# Nanobody design against an RNA-binding S4 domain protein

The target is an RNA-binding S4 domain-containing protein from Alphaproteobacteria.

Target sequence: MRLDKWLFYSRFFNTRAKSSEACSSGNILVNKIKKYNSSYNVSINDIITLAKDQKVNIVKILKLPKNRISPKDTKLTYEQIK

Starting nanobody, numbered sequentially along the chain: DVQLVESGGGLVQPGGSLRLSCAASGRSISDDVVGWFRQAPGKAREFVVAIWGSVPLGDAVSLEGRFTISRDNAKNTVYLQINSLRPEDTAVYYCASLEVVYTVDAFKPEDYDYWGQGTLVTVSS

Structure prediction before any mutation:
Amino acid sequence: MRLDKWLFYSRFFNTRAKSSEACSSGNILVNKIKKYNSSYNVSINDIITLAKDQKVNIVKILKLPKNRISPKDTKLTYEQIK
Amino acid sequence: DVQLVESGGGLVQPGGSLRLSCAASGRSISDDVVGWFRQAPGKAREFVVAIWGSVPLGDAVSLEGRFTISRDNAKNTVYLQINSLRPEDTAVYYCASLEVVYTVDAFKPEDYDYWGQGTLVTVSS
């Protein structure tokens, strides 16, 4: 599944364009490596590092959603690593 | 493993500006969270602003956007631009760095691993 799609569907960004911009700006890590290409394919168990809510979040992908998920269900697609 | 040295403090008049620098040595801080904190006499240490990569992690609401963080990874240095200075901005300003191994809160000073010695900013009243 495309990285920018996963970020948008999981509601880390409000638009797919903003998800893609975060990638091209070097602000998204997949498995500790910056992924500038927003079309990079992510899989279940991939580790994403990104800034949100004044935090640097490290999350593990649990699901590859087929559609943008509801705000209340966002934590079903990832597990936050503490 | 990393040492932080702040500079650029001094005496300024109300409405003035300063640019503080936080120079790192020992290792690169380009992937760290770097935060600025300040401590006025008799007050608790207060979060000012932080950055990770090229992403500002926000600032304290009371600062009203007067403070801007930036970095120059080639110089291993983070900057704090302080504009429209007020007497209540008088404090010792500290930079701190935090290696991202877990999910971290940029505004919590207890989460930061390394601290500079601070630089004094005095705004005349």

All structures and binding outcomes here are computed predictions rather than laboratory measurements.

## Round 1

Problem: What does G53L do in the binder's CDR2?

Solution: G53L scores above the starting design and becomes the incumbent. Glycine only grazes target Asn27, whereas leucine has a side chain to rest against it, which may help in this setting.

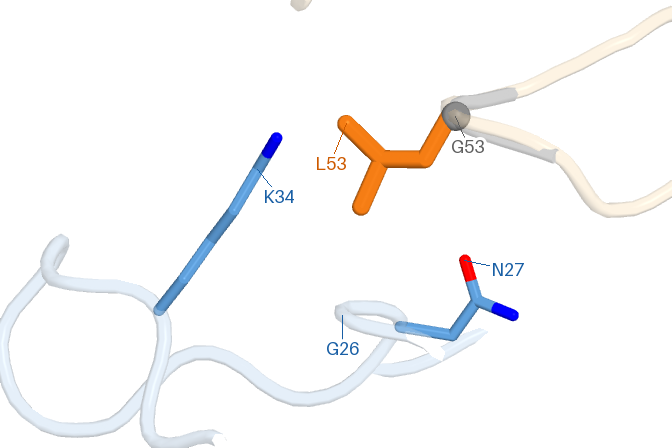
G53L near target Gly26, Asn27 and Lys34, with old side chains gray, new ones orange and target residues blue. Each close-up shows one of several predicted models, with close polar atoms joined by dashes; the text goes by what most predictions agree on, which may be fewer bonds.

## Round 2

Problem: How does L53G + D105N, spanning CDR2 and CDR3, compare?

Solution: It scores far below the incumbent and is dropped. Binder Gly53 gives up target Asn27, and neutral Asn105 only brushes target Lys55, where aspartate packed. This is the starting design with just D105N added, so the size of the fall suggests that a negative charge at 105 matters.

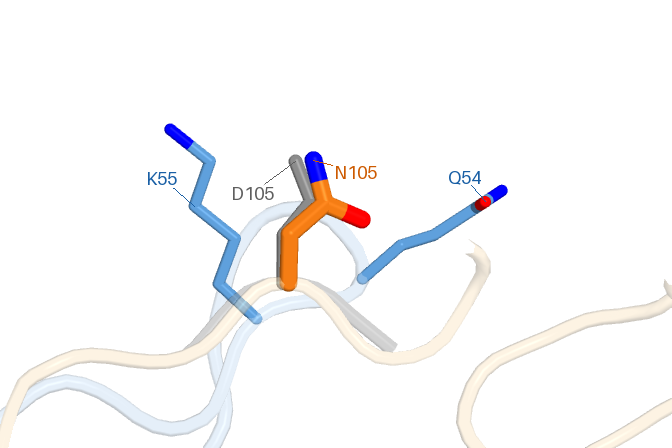
D105N beside target Gln54 and Lys55.

## Round 3

Problem: What follows from T103E + D105E in CDR3?

Solution: The pair outperforms the incumbent in silico and replaces it. Binder Thr103 lay against target Asn57 and Gln80 and hydrogen-bonded to the backbone of Ile58 and Ile81. Glu103 instead forms a salt bridge with target Lys55 and a hydrogen bond with Gln80, while Glu105 keeps aspartate's packing on Lys55. Two long acidic side chains plausibly suit this lysine, though their contributions cannot be separated.

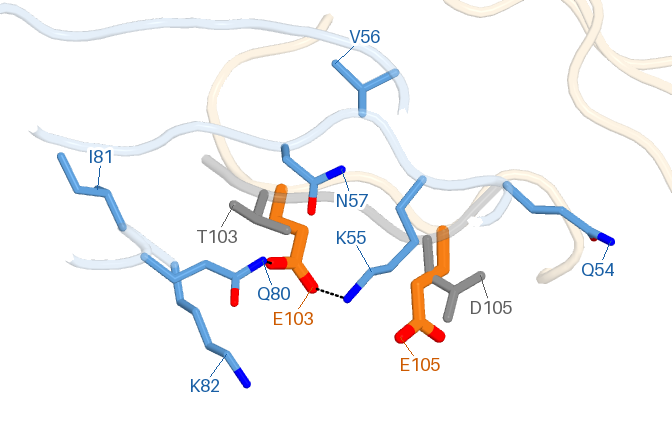
T103E + D105E amid target Gln54 to Asn57 and Gln80 to Lys82.

## Round 4

Problem: How does the design take V33F in CDR1 with V104E in CDR3?

Solution: V33F + V104E is predicted to bind far worse and is discarded. Binder Val104 packed against target Val56 and paired with its backbone, while Val33 lay at the edge of contact. The variant cannot be placed reliably, so crowding or a charge beside that hydrophobic residue is only a guess.

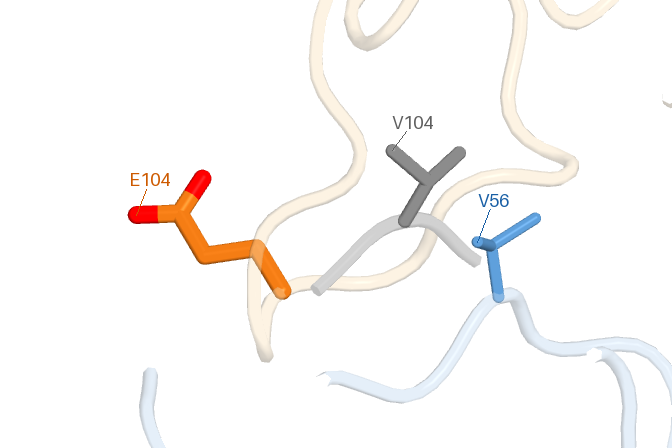
V104E near target Val56, overlaid on the earlier design's pose.

## Round 5

Problem: What happens with W52N + S54Y in CDR2?

Solution: The variant heavily underperforms in silico, and the incumbent stays. Binder Trp52 covered target Leu29, Thr49, Leu50, Ala51 and Val56, and the backbone of Ser54 bonded to target Asn27. No dependable model of the new complex emerges, but small, polar asparagine seems a poor cover for that largely hydrophobic patch.

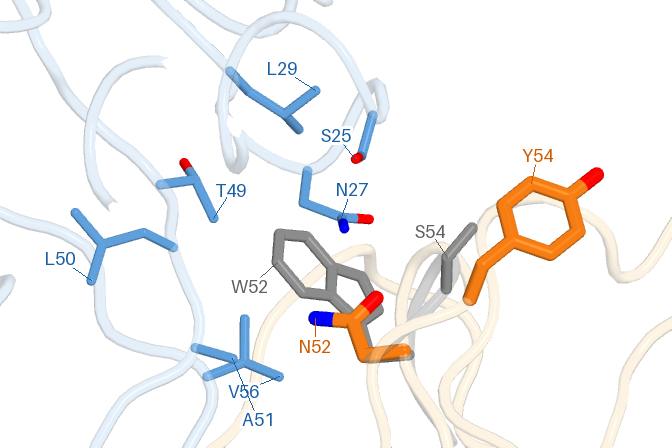
W52N + S54Y near target Asn27, Leu29, Ala51 and Val56, overlaid on the earlier pose.

## Round 6

Problem: Where does L53I + G58A leave CDR2?

Solution: It scores below the incumbent and is set aside. Binder Ile53 adds target Gly26 and Lys34 to leucine's Asn27 contact, and salt bridges appear from binder Asp31 to Lys34 and from Glu105 to Lys55. However, Ala58 loses glycine's backbone hydrogen bond to target Gln54. That loss may outweigh the gains, perhaps because the loop needs glycine's flexibility.

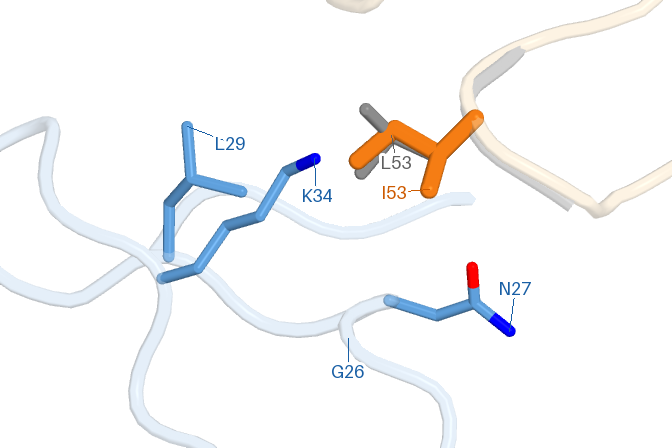
L53I beside target Gly26, Asn27, Leu29 and Lys34.

## Round 7

Problem: What is the effect of W52M + E103K?

Solution: Predicted binding is much worse, so neither edit is kept. The variant has no trustworthy pose. Methionine lacks binder Trp52's flat aromatic face, and Lys103 puts a positive charge where glutamate paired with target Lys55; either could be responsible.

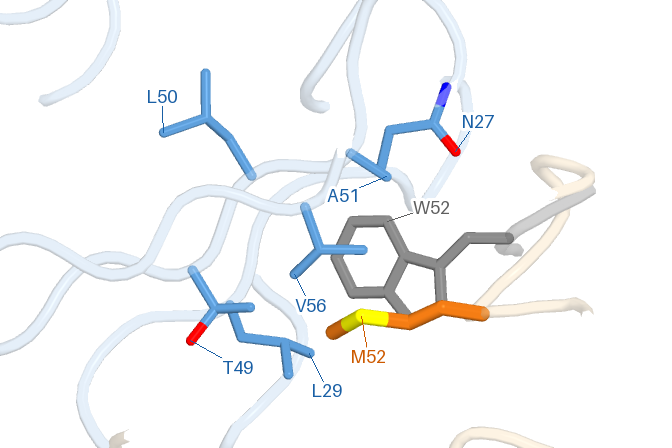
W52M near target Asn27, Leu29, Thr49 to Ala51 and Val56.

## Round 8

Problem: How does L53Q + V104D fare?

Solution: It scores well below the incumbent and is rejected. Binder Gln53 trades target Asn27 for packing on Leu29 and a hydrogen bond to Lys34, and Phe107 gains contact with target Gln54. Binder Asp104 retains the backbone bond to target Val56 but loses valine's packing. Together with round 4, this suggests that acids fit poorly at 104.

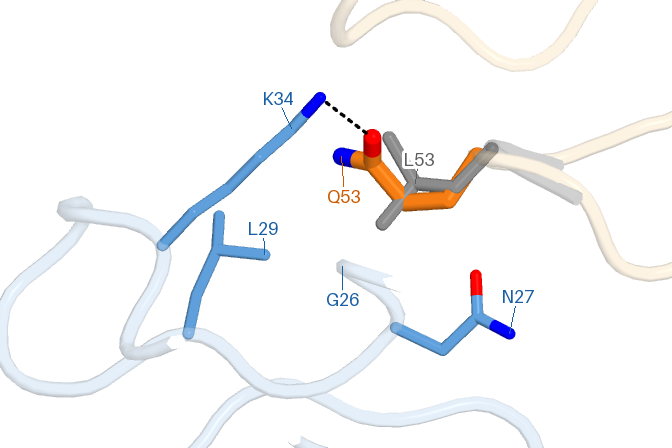
L53Q beside target Gly26, Asn27, Leu29 and Lys34.

## Round 9

Problem: What comes of D31T in CDR1 with S54N in CDR2?

Solution: D31T + S54N is predicted to bind better and becomes the incumbent. Binder Thr31, like aspartate, hardly reaches target Lys34. Asn54 keeps serine's backbone bond to target Asn27 and adds a hydrogen bond to the backbone of Ser25, while binder Leu53 gains target Leu29. These additions may help, but neither edit is tested alone.

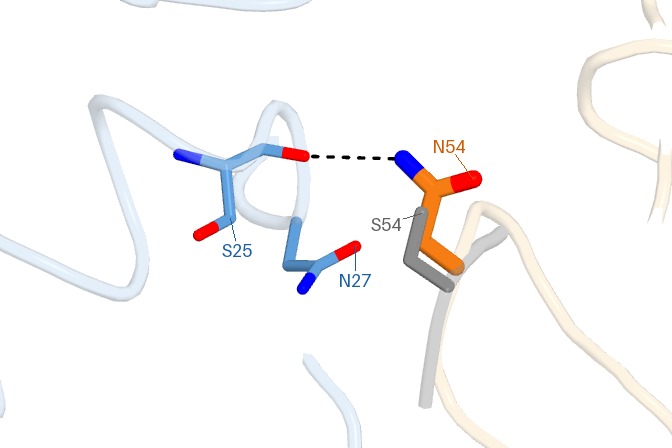
S54N beside target Ser25 and Asn27.

## Round 10

Problem: What does S30D + V101L, in CDR1 and CDR3, change?

Solution: The pair scores above the incumbent and is carried forward. Binder Ser30 only skimmed target Lys34, whereas negatively charged Asp30 forms a salt bridge with it. Binder Leu101 stays as marginal to target Ile58 as valine was, making the bridge the likelier explanation.

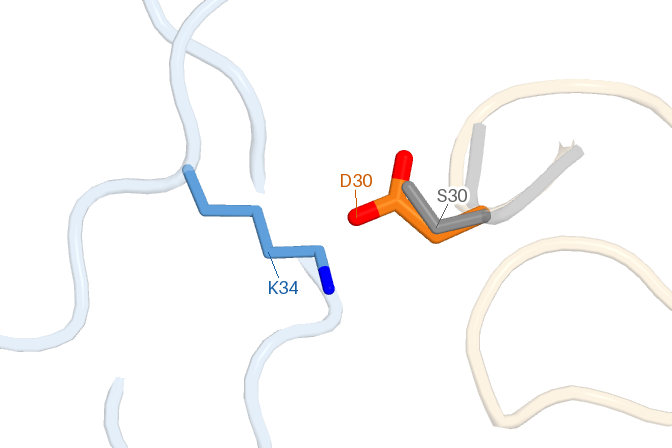
S30D beside target Lys34.

## Round 11

Problem: How does W52S + E103Y compare?

Solution: It underperforms by a wide margin in silico and is dropped. Its placement is too uncertain to read contacts from. Serine is probably too small for the target patch under binder Trp52, and tyrosine cannot reproduce Glu103's salt bridge with target Lys55.

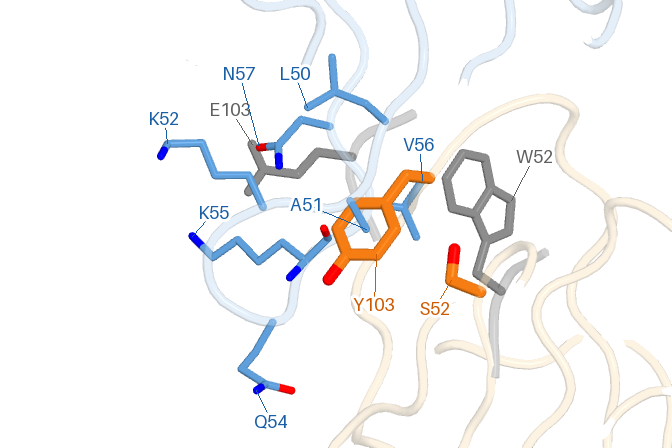
W52S + E103Y near target Leu50 to Lys52 and Gln54 to Asn57, overlaid on the earlier pose.

## Round 12

Problem: What results from W52F + L57M + L98V + V100P, across CDR2 and CDR3?

Solution: This set outperforms the incumbent in silico and takes its place. Binder Phe52 keeps all of tryptophan's partners, suggesting that a smaller aromatic ring suffices. Met57 extends leucine's contact with target Gln54 to Lys55 and Val56. Pro100 keeps target Val56 but gives up Ile58, and position 98 remains without a stable contact.

Elsewhere, binder Val33 gains target Val56, Leu53 gains Gly26 and Ile28, and Glu105 loses its salt bridge to Lys55. Closer packing around target Val56 is a plausible cause, though no single edit can be credited.

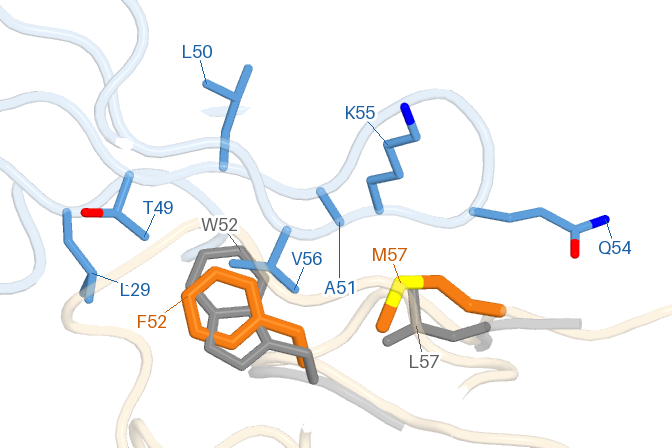
W52F + L57M against target Leu29, Thr49 to Ala51 and Gln54 to Val56.

## Round 13

Problem: What does N54Y + L101K do?

Solution: It scores about level with the incumbent, which stays. Binder Tyr54 loses the bond to target Ser25 but keeps the backbone bond to Asn27. Lys101, like leucine, scarcely meets the target, and binder Tyr102 slips off target Ile81. The Ser25 bond therefore looks dispensable, and Trp52's removal becomes the stronger suspect in round 5.

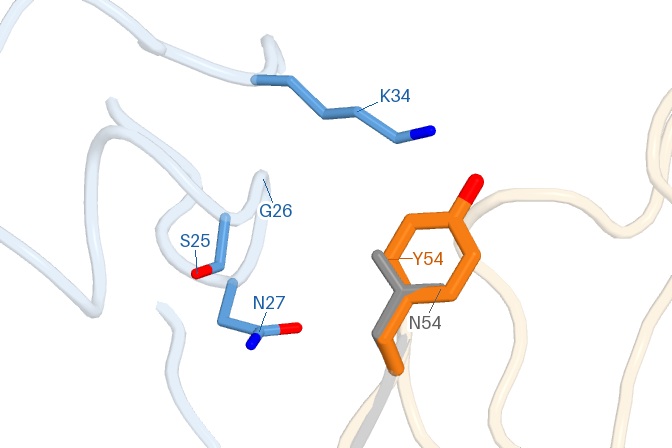
N54Y near target Ser25, Gly26, Asn27 and Lys34.

## Round 14

Problem: What happens under V55I + V104I?

Solution: Predicted binding is essentially unchanged, and the incumbent remains. Binder Ile55 still rests on target Asn27 and Ala51, and Ile104 keeps the backbone bond to target Val56. Binder Leu53 loses target Gly26 and Ile28, and Ala106 loses its backbone bond to Gln54, yet slightly larger hydrophobic residues appear tolerated.

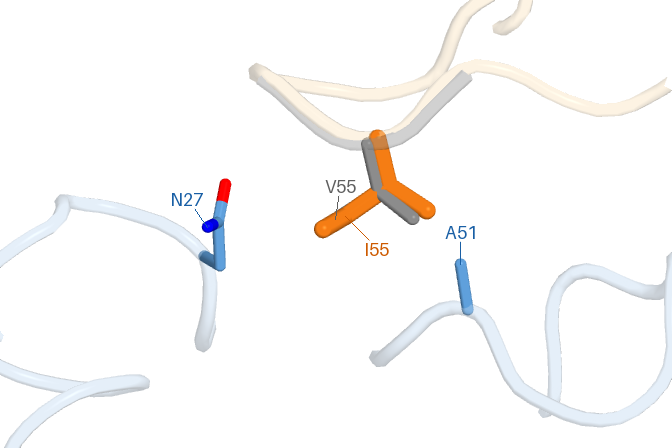
V55I beside target Asn27 and Ala51.

## Round 15

Problem: How does N54T + P100I perform?

Solution: It scores far below the incumbent and is discarded. Binder Thr54 exchanges the bond to target Ser25 for another to Asn27, and Ile100 adds target Thr49 and Ile58 to proline's Val56 contact. Binder Leu53 loses target Gly26 and Ile28, and Tyr102 loses Ile81. Similar losses cost little in rounds 13 and 14, so the contacts do not explain this fall.

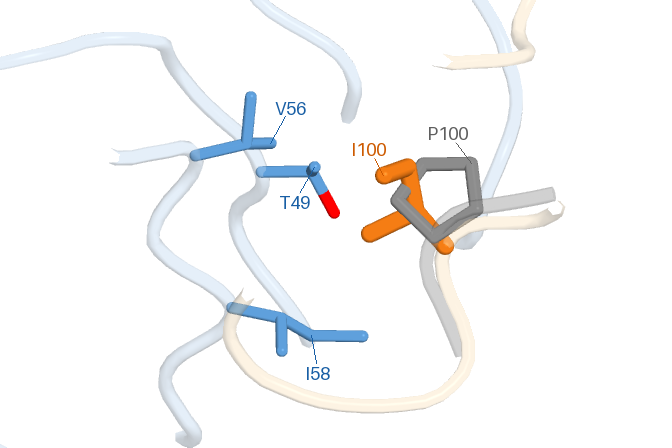
P100I beside target Thr49, Val56 and Ile58.

## Round 16

Problem: What does L53G do on its own?

Solution: L53G performs about the same in silico, so leucine stays. Binder Leu53 packed on target Gly26 through Leu29 and Lys34, a surface glycine hardly reaches. Binder Tyr102 and Glu103 also lose contacts with target Ile81. However, binder Asp30 and Thr31 now pack on target Lys34, and Leu101 on Lys32, which may compensate. Leucine's benefit in round 1 apparently depends on its surroundings.

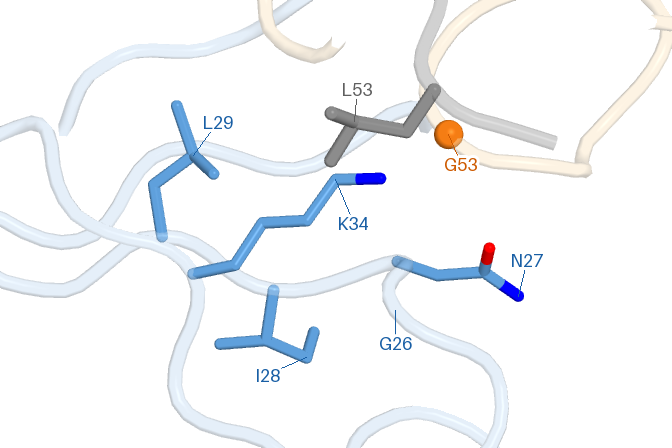
L53G near target Gly26 to Leu29 and Lys34.

## What the target wants from a binder

The best design comes from round 12 and is predicted to bind far better than the start, with a confidently modelled interface.

Final sequence: DVQLVESGGGLVQPGGSLRLSCAASGRSIDTDVVGWFRQAPGKAREFVVAIFLNVPMGDAVSLEGRFTISRDNAKNTVYLQINSLRPEDTAVYYCASVEPLYEVEAFKPEDYDYWGQGTLVTVSS

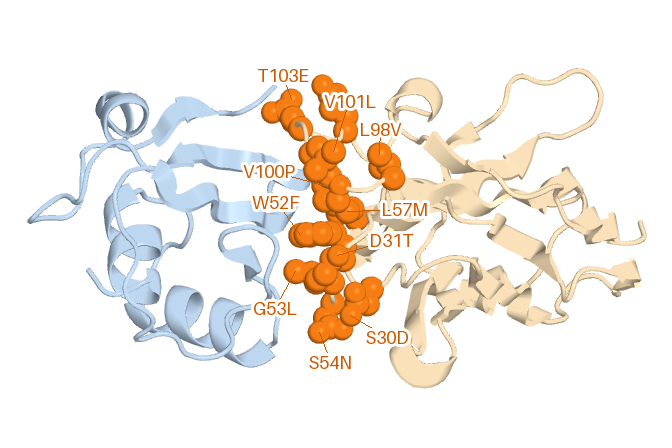
The final complex, target pale blue and binder pale orange, with side chains that differ from the start as orange spheres.

The predictions favor an aromatic ring at binder position 52, covering target Leu29, Thr49, Leu50, Ala51 and Val56. Binder Val33, Val55, Met57 and Pro100 surround it with nonpolar packing. Valine or isoleucine suits 104, whose backbone pairs with target Val56, and binder Gly58 and Ala106 bond through their backbones to target Gln54.

Around this core, the models favor acids facing lysines: binder Asp30 by target Lys34, and Glu103 and Glu105 by target Lys55, although only Asp30 forms a salt bridge in the final model. Binder positions 53, 54 and 101 appear more forgiving.

The predictions argue against non-aromatic residues at 52, acids at 104 and removing the negative charge at 103 or 105, with the caveat that these were all tested alongside other edits. Extra contacts alone do not ensure better predicted binding.